# Reshaping a minibinder against a DUF1203 protein

The target was a DUF1203 domain-containing protein from Alphaproteobacteria, possibly one domain of a longer chain.

Target sequence: MTFRITGLDPAPFRPLYGLSEAQLARHGAIRMRVTSHPGFPDRITMEDVPEGETVLLMNHCCMAKASPYRTTHAIFIREGAERAFDATGEVPQVMHSRQLSLRGFDAQGMILEAALATGDAIAPAIAQLFETPEITEIHAHNAARGCFSGRITRA

The site ran from a short helical stretch (E21 to H27, preceded by S20), through a loop at G28 and A29, onto strands bearing I30, M32 and L57. It offered exposed backbone and nonpolar surface, with charged side chains along the helix.

The starting point was an 88-residue helical minibinder: QTILERFDNDEITLKEFFSYLMNNEDKMSKEELKEILLQFVEDFPGLFGDSAEYLIEALEEYDLSISAFFDLMEEQGNYAYVEYLRHR

The predicted pose of the binder on its target:
């Protein structure tokens, strides 16, 4: 079996690009300049943004189903990103470079299984979780702060 | 023209807005600060997510310093926003 990892669709974010700070604030977003690398992972391209570039900080509902595990996390997106990461069997840089909490969800948004994985262990851990047929998607979170990293599906 | 109106009209940045409040708090009445913060949360609730109503209630009931306002935001889980606004 293989897996697919996709970044966030840029389409809902395009209207925010280039807005004034007041207009961004009305949409719940803050523009920030990137001051370190790594440290500002873009959830669209799934790469850490280079120093000196701009990101938008906002709240994102990463688990939207009506379950006890419904959750929102603060995320960064690179201002101006136009193309989401989308790959089969490939772990993006923002995941591979970090320790992940992998959370296997069923169709109702309940966690069935979880695993911790780092680096080259991530892909095998994803494959092992998907051996449970009721798991419809896996969410990756950074282990330390718990920040949402990405959504993982069967390919 | 109030400091909030200057932000809303793009005359100052969000960071300049909060820097102004932090640097001039001792020159403002508690009532002035409360009015500005209440209006800010009401005008930009998305910056506070699910905490916006709670923050409004706290501002209405208490005379919060700008530091206490930030502490309350952190207790409600707004760490990334507070980190940016307080120290940048």
């Amino acid at each position: 079996m293989t897996f697919r990892i996709t970044g966030l669709d840029p389409a809902p974010f395009r209207p925010l690009y280039g807005l004034s700070e007041a207009q961004l604030a009305r949409h719940g977003a803050i523009r920030m300049r990137v001051t370190s690398h790594p440290g500002f992972p873009d959830r669209i391209t799934m790469e850490d943004v280079p120093e000196g570039e701009t990101v938008l900080l906002m709240n994102h509902c990463c688990m939207a189903k009506a379950s006890p595990y419904r959750t929102t996390h603060a995320i960064f997106i690179r201002e101006g990103a136009e193309r989401a990461f989308d790959a089969t069997g490939e772990v993006p840089q923002v995941m591979h470079s970090r320790q992940l909490s992998l959370r296997g969800f069923d169709a109702q948004g309940m966690i069935l299984e979880a695993a911790l994985a780092t680096g080259d262990a991530i892909a095998p851990a994803i494959a092992q979780l998907f051996e449970t047929p009721e798991i419809t998607e896996i969410h990756a979170h950074n282990a330390a702060r718990g920040c949402f990293s990405g959504r993982i599906t069967r390919a | 023209q109030t400091i909030l109106e200057r932000f809303d009209n793009d005359e100052i940045t969000l960071k300049e807005f909060f820097s102004y409040l932090m640097n001039n708090e001792d020159k403002m009445s508690k009532e002035e600060l409360k009015e500005i913060l209440l209006q800010f949360v009401e005008d930009f609730p998305g910056l506070f997510g699910d905490s916006a109503e709670y923050l409004i209630e706290a501002l209405e009931e208490y005379d919060l310093s700008i530091s206490a306002f930030f502490d309350l935001m952190e207790e409600q889980g707004n760490y990334a926003y507070v980190e940016y606004l307080r120290h940048r």

Binder F7, F44 and L47 gathered around target A25, while L14, Y81 and Y84 rested on target I30. Binder D10 hydrogen-bonded to target S20, and D8 formed a salt bridge with target R26. Every structure and outcome here came from computational prediction, and none from a binding experiment. Each variant was built on the current lead, the best design up to that point, and compared with it.

## D10->W/A80->W

With D10->W/A80->W, predicted binding was much weaker. Binder D10 had hydrogen-bonded to target S20, and A80 had lain against target L57. The variant could not be placed reliably. Two bulky tryptophans may have crowded the interface, but their effects could not be separated.

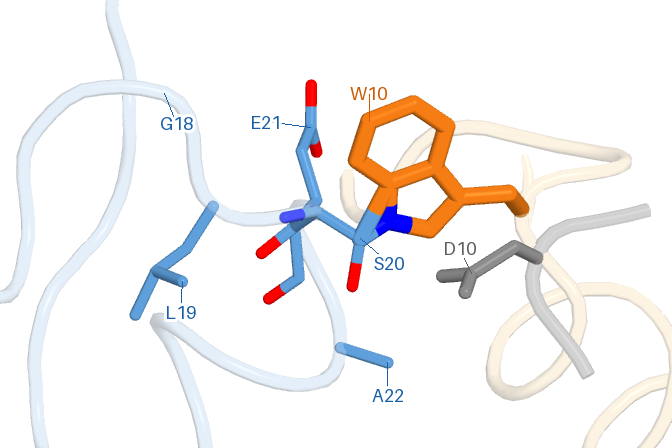
D10->W beside target S20, E21 and A22, with the old side chain in gray, the new one in orange and target residues in blue. Dashes in these pictures mark polar contacts in a single prediction; the description keeps to bonds found in a majority of the models.

## F7->N/T13->I/F44->L/E83->K

The modelled interface deteriorated sharply under F7->N/T13->I/F44->L/E83->K, and no trustworthy pose emerged. Binder F7 and F44 had covered the target helix from E21 to R26, with T13 touching target E21. Losing both rings plausibly stripped away that cover. The new lysine also put a positive charge where E83 had grazed target R145.

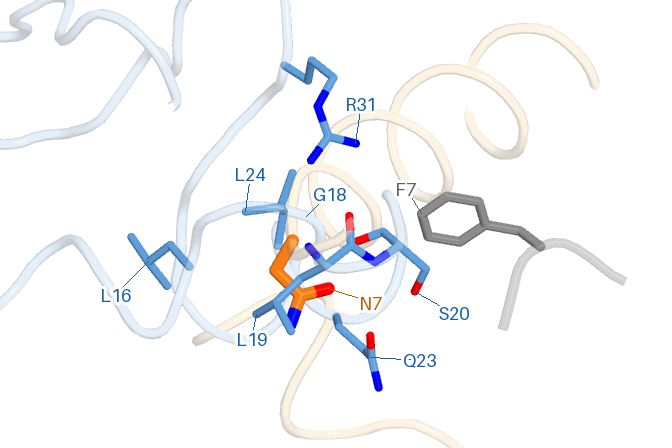
F7->N, overlaid on the earlier pose, near target L19, S20, Q23 and L24.

## D10->M/L47->D

D10->M/L47->D made a far poorer predicted binder, with no dependable placement. Methionine could not reproduce the hydrogen bond from binder D10 to target S20. Binder L47 had nestled against target A25, G28, A29 and I30, where burying a charged aspartate would probably be costly.

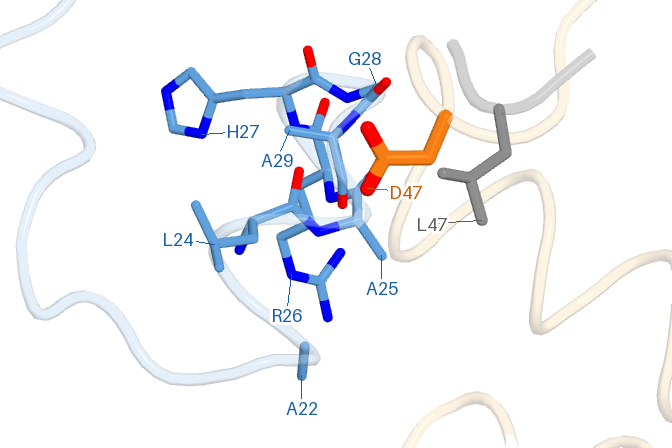
L47->D, overlaid on the earlier pose, with target A25, G28 and A29.

## A58->E/Y84->F

After A58->E/Y84->F, predicted binding was essentially unchanged, so the starting design remained the current lead. Binder position 58 made no lasting contact in either form. F84 lay on target I30 and M32 just as the tyrosine had, suggesting that the hydroxyl contributed little.

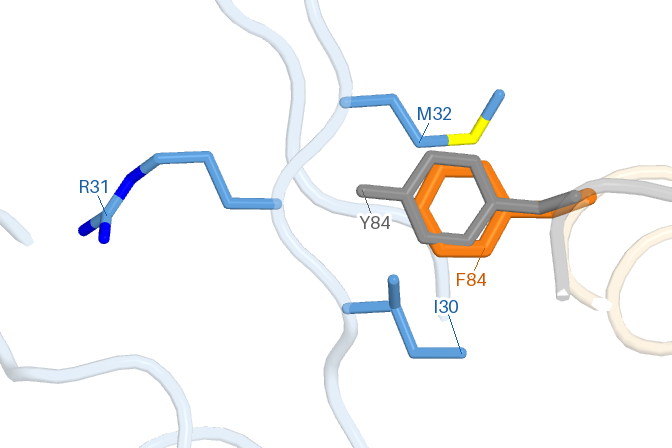
Y84->F beside target I30, R31 and M32.

## T13->Y/G46->Q

T13->Y/G46->Q left the modelled interaction about as strong as before and was not kept. Binder Y13 touched target E21, as threonine had. G46 had only brushed target G28 and N59, whereas glutamine reached target R26. The added contact brought no evident net benefit.

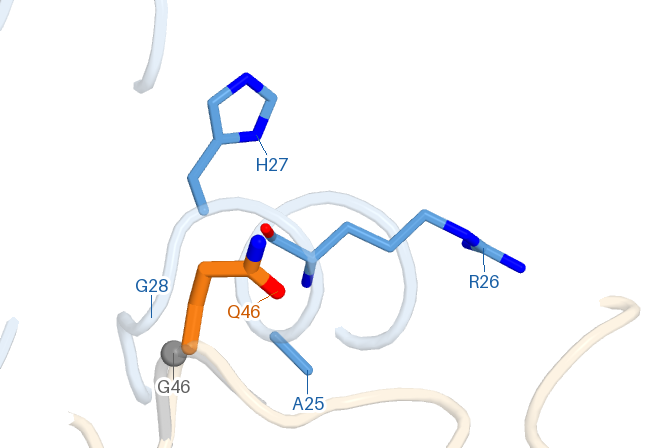
G46->Q alongside target A25, R26, H27 and G28.

## D10->G/K15->Q/E83->A/Y84->T

The variant D10->G/K15->Q/E83->A/Y84->T was predicted to bind much more weakly. None of the new residues held a contact. Glycine gave up the hydrogen bond to target S20, and threonine lost the hold of binder Y84 on target I30 and M32. Binder Y81 also left target L57. These losses seemed likelier causes than positions 15 and 83, which had made little or no contact.

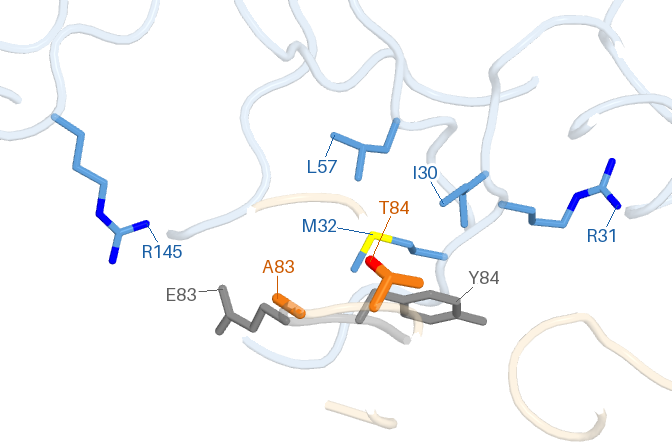
Y84->T and E83->A with target I30, M32, L57 and R145.

## D43->N/L47->F

Predicted binding was weaker for D43->N/L47->F. Binder position 43 stayed clear of the target. F47 retained the leucine's contacts with target A25, G28 and I30 but lost A29. A flat ring may have fitted this bend less well, although removing the charge at 43 could also have mattered.

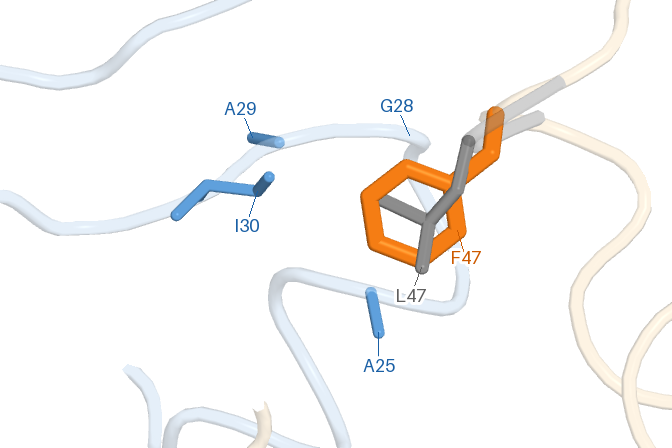
L47->F against target A25, G28, A29 and I30.

## K15->E/F44->Y

With K15->E/F44->Y, the modelled interface improved, and this variant became the current lead. Binder Y44 lay on target A25 and R26 as phenylalanine had, and E15 only skimmed target E21. Elsewhere, binder D8 traded its salt bridge with target R26 for a backbone hydrogen bond. Binder Y81 gained target M32 but lost L57 and its hydrogen bond to G28. This reshuffling did not clearly explain the gain.

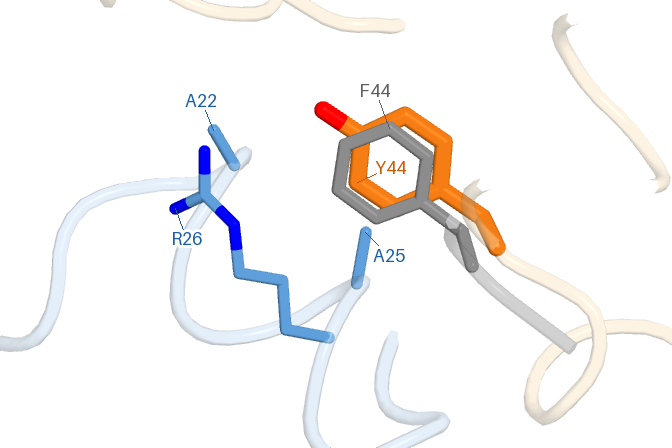
F44->Y next to target A22, A25 and R26.

## Y79->P/Y84->F

The modelled interaction got weaker with Y79->P/Y84->F. Binder Y79 had leaned on target R145, while proline met target A74 in a shifted pose. F84 touched target I30 as well as M32, but binder Y81 lost I30. Since Y84->F had been tolerated earlier, the proline was the likelier cause, perhaps by distorting the binder's last helix.

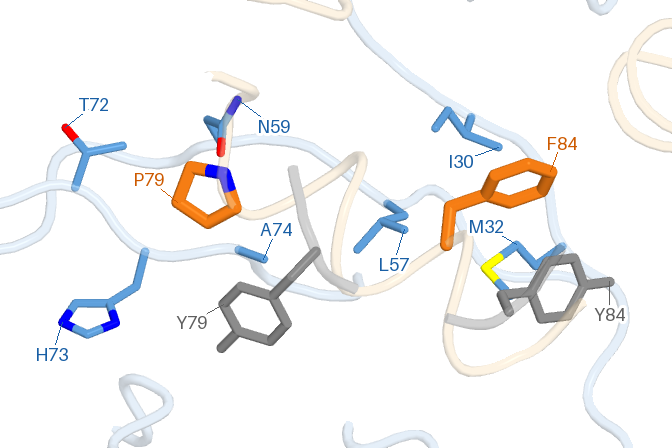
Y84->F and Y79->P, with the old binder overlaid on the new pose, near target I30, M32, L57 and A74.

## D8->L/Y79->P

D8->L/Y79->P was a much poorer predicted binder and had no convincing pose. Binder D8 had made a backbone hydrogen bond with target R26, and Y79 had contacted target R145. The drop was steeper than in the previous proline variant, hinting that leucine suited this polar spot poorly.

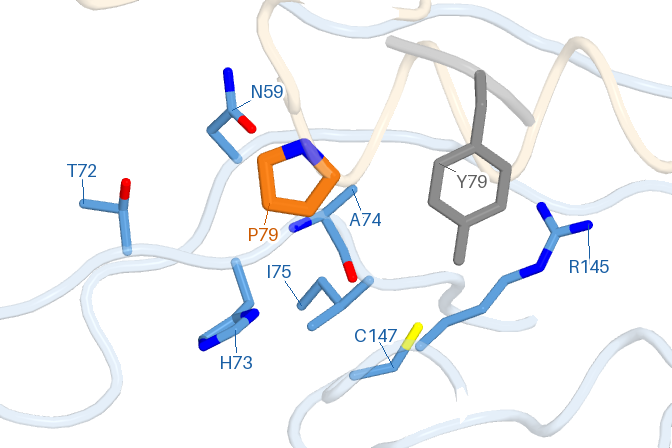
Y79->P, overlaid on the earlier pose, near target N59, A74 and R145.

## G46->I/Y54->E/A80->V/E83->F

Predicted binding was stronger with G46->I/Y54->E/A80->V/E83->F, and all four changes were carried forward. Binder I46 pressed against target H27 and G28, where glycine had offered almost nothing. The pose shifted, and binder position 80 moved from target L57 and F76 to I30. F83 exchanged the glutamate's salt bridge with target R145 for contact with I30 and M32. Position 54 stayed out of the interface.

Binder Y79 now lay on target L57 and M58 and hydrogen-bonded to the backbone of G28. Broader nonpolar coverage plausibly outweighed the lost salt bridge, though no single change could be credited.

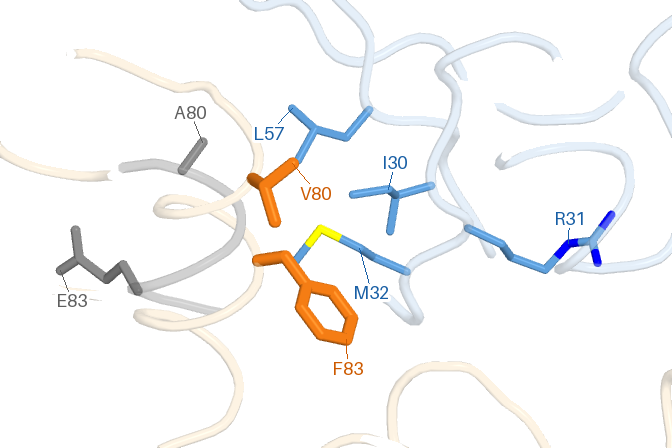
E83->F and A80->V, with the old binder overlaid on the new pose, beside target I30, M32 and L57.

## L14->I/L47->K/Y79->I/F83->H

Under L14->I/L47->K/Y79->I/F83->H, the modelled interface deteriorated severely, leaving no reliable pose. Binder L14, L47 and F83 had all touched target I30, so lysine and histidine brought charge and polarity to a nonpolar patch. Isoleucine at 79 lacked the tyrosine's ring and hydroxyl for engaging target G28, L57, M58 and N59. Any of these could have contributed.

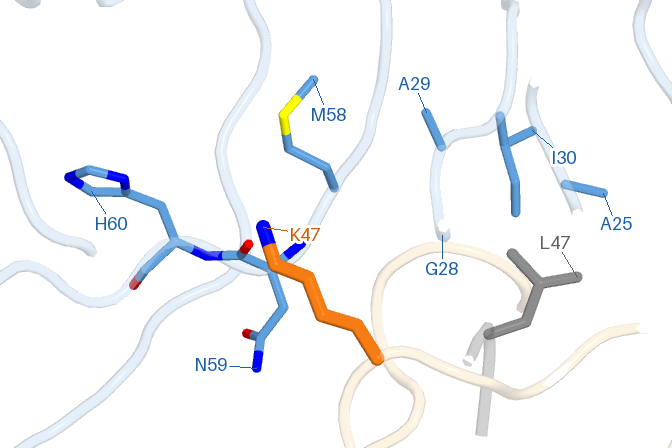
L47->K, overlaid on the earlier pose, with target A25, G28, A29 and I30.

## D8->E/V80->M

The variant D8->E/V80->M was predicted to bind more tightly and took over as the current lead. Binder position 8 remained marginal, with glutamate just grazing target A22. M80 rested on target I30, as valine had. The flexible methionine may have fitted more closely, but the contacts revealed no clear reason.

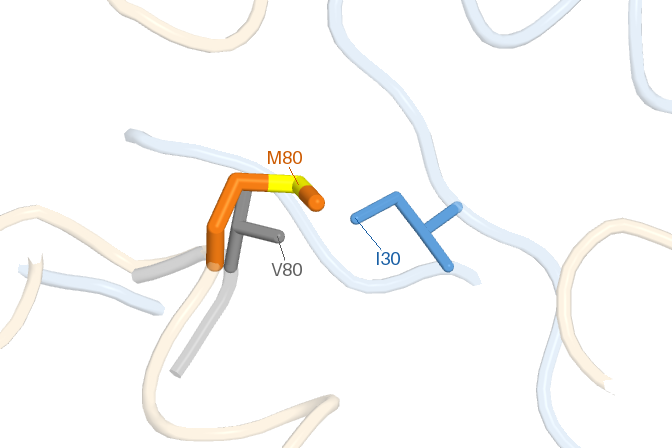
V80->M against target I30.

## L14->I/Q76->L

L14->I/Q76->L gave a poorer predicted binder. Binder I14 kept both the backbone hydrogen bond with target E21 and the contact with I30, and binder position 76 remained uninvolved. Binder D10 lost its packing against target S20. Isoleucine's branching near the backbone may have nudged this region, though the evidence was thin.

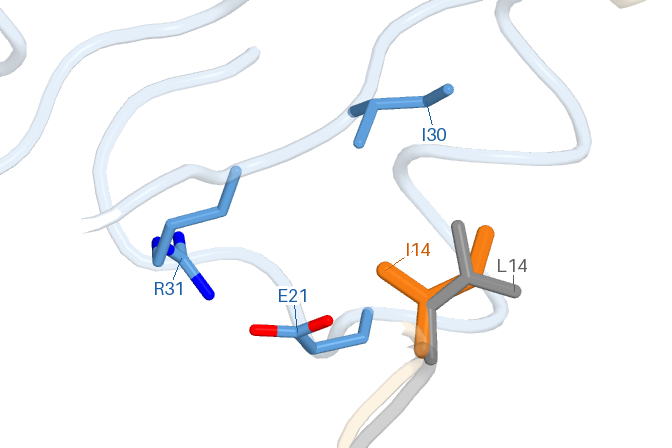
L14->I near target E21, I30 and R31.

## E15->Q/D43->N/I46->G/F83->E

The modelled interaction weakened with E15->Q/D43->N/I46->G/F83->E. Binder positions 15 and 43 still had little or no contact. Glycine at 46 gave up close packing on target G28, and E83 left target I30 to pair with R145 again. The pose shifted, and binder Y79 lost its hydrogen bond to target G28. This fitted the idea that nonpolar contacts at 46 and 83 were worth more than the salt bridge.

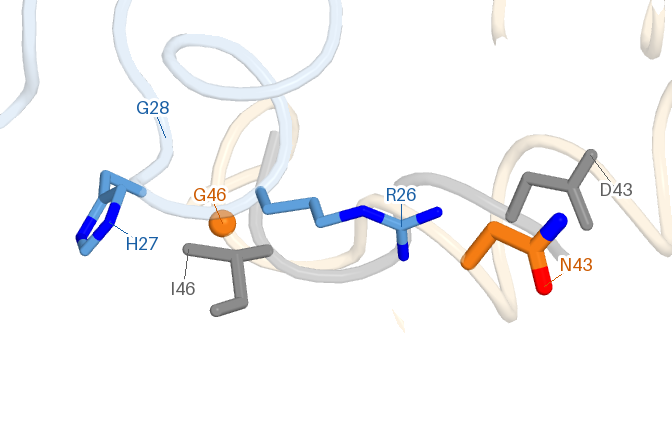
I46->G and D43->N beside target R26, H27 and G28.

## The resulting design

The best design overall carried D8->E/K15->E/F44->Y/G46->I/Y54->E/A80->M/E83->F. Its predicted binding was much stronger than that of the starting design, and its interface was modelled with confidence.

Final sequence: QTILERFENDEITLEEFFSYLMNNEDKMSKEELKEILLQFVEDYPILFGDSAEELIEALEEYDLSISAFFDLMEEQGNYMYVFYLRHR

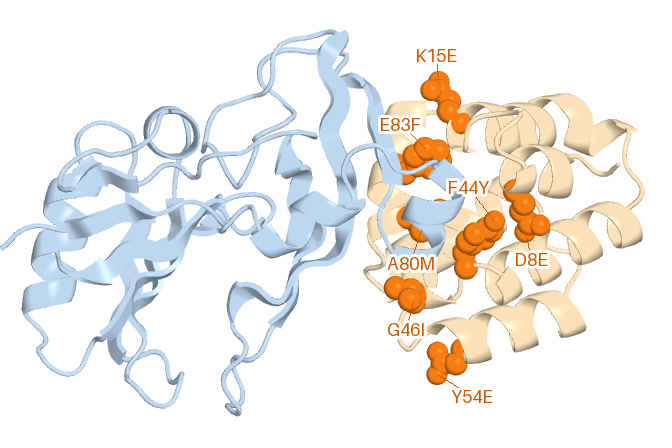
The final complex, with the target in pale blue, the binder in pale orange and side chains that differ from the start as orange spheres.

## What this target wanted from a binder

The predictions favored nonpolar coverage of target I30, supplied by binder L14, L47, M80 and F83. Along the target helix they favored aromatic rings at binder positions 7 and 44, with I46 against target G28. Binder Y79 combined packing on target L57, M58, N59 and A74 with a hydrogen bond to the G28 backbone, and V82 added contact with L57.

Polar anchors sat at the edges. Binder D10 bonded to target S20, the L14 backbone to target E21, and R86 to the backbone of target G39 while lying on M32 and F40.

The predictions argued against replacing binder D10, L14 or L47, especially with a charge at 47, and against proline at 79 or loss of the rings over the target helix. Because changes always came in groups, these preferences remained inferences. Overall, the models favored snug nonpolar packing with a few well-placed hydrogen bonds over salt bridges to the target's arginines.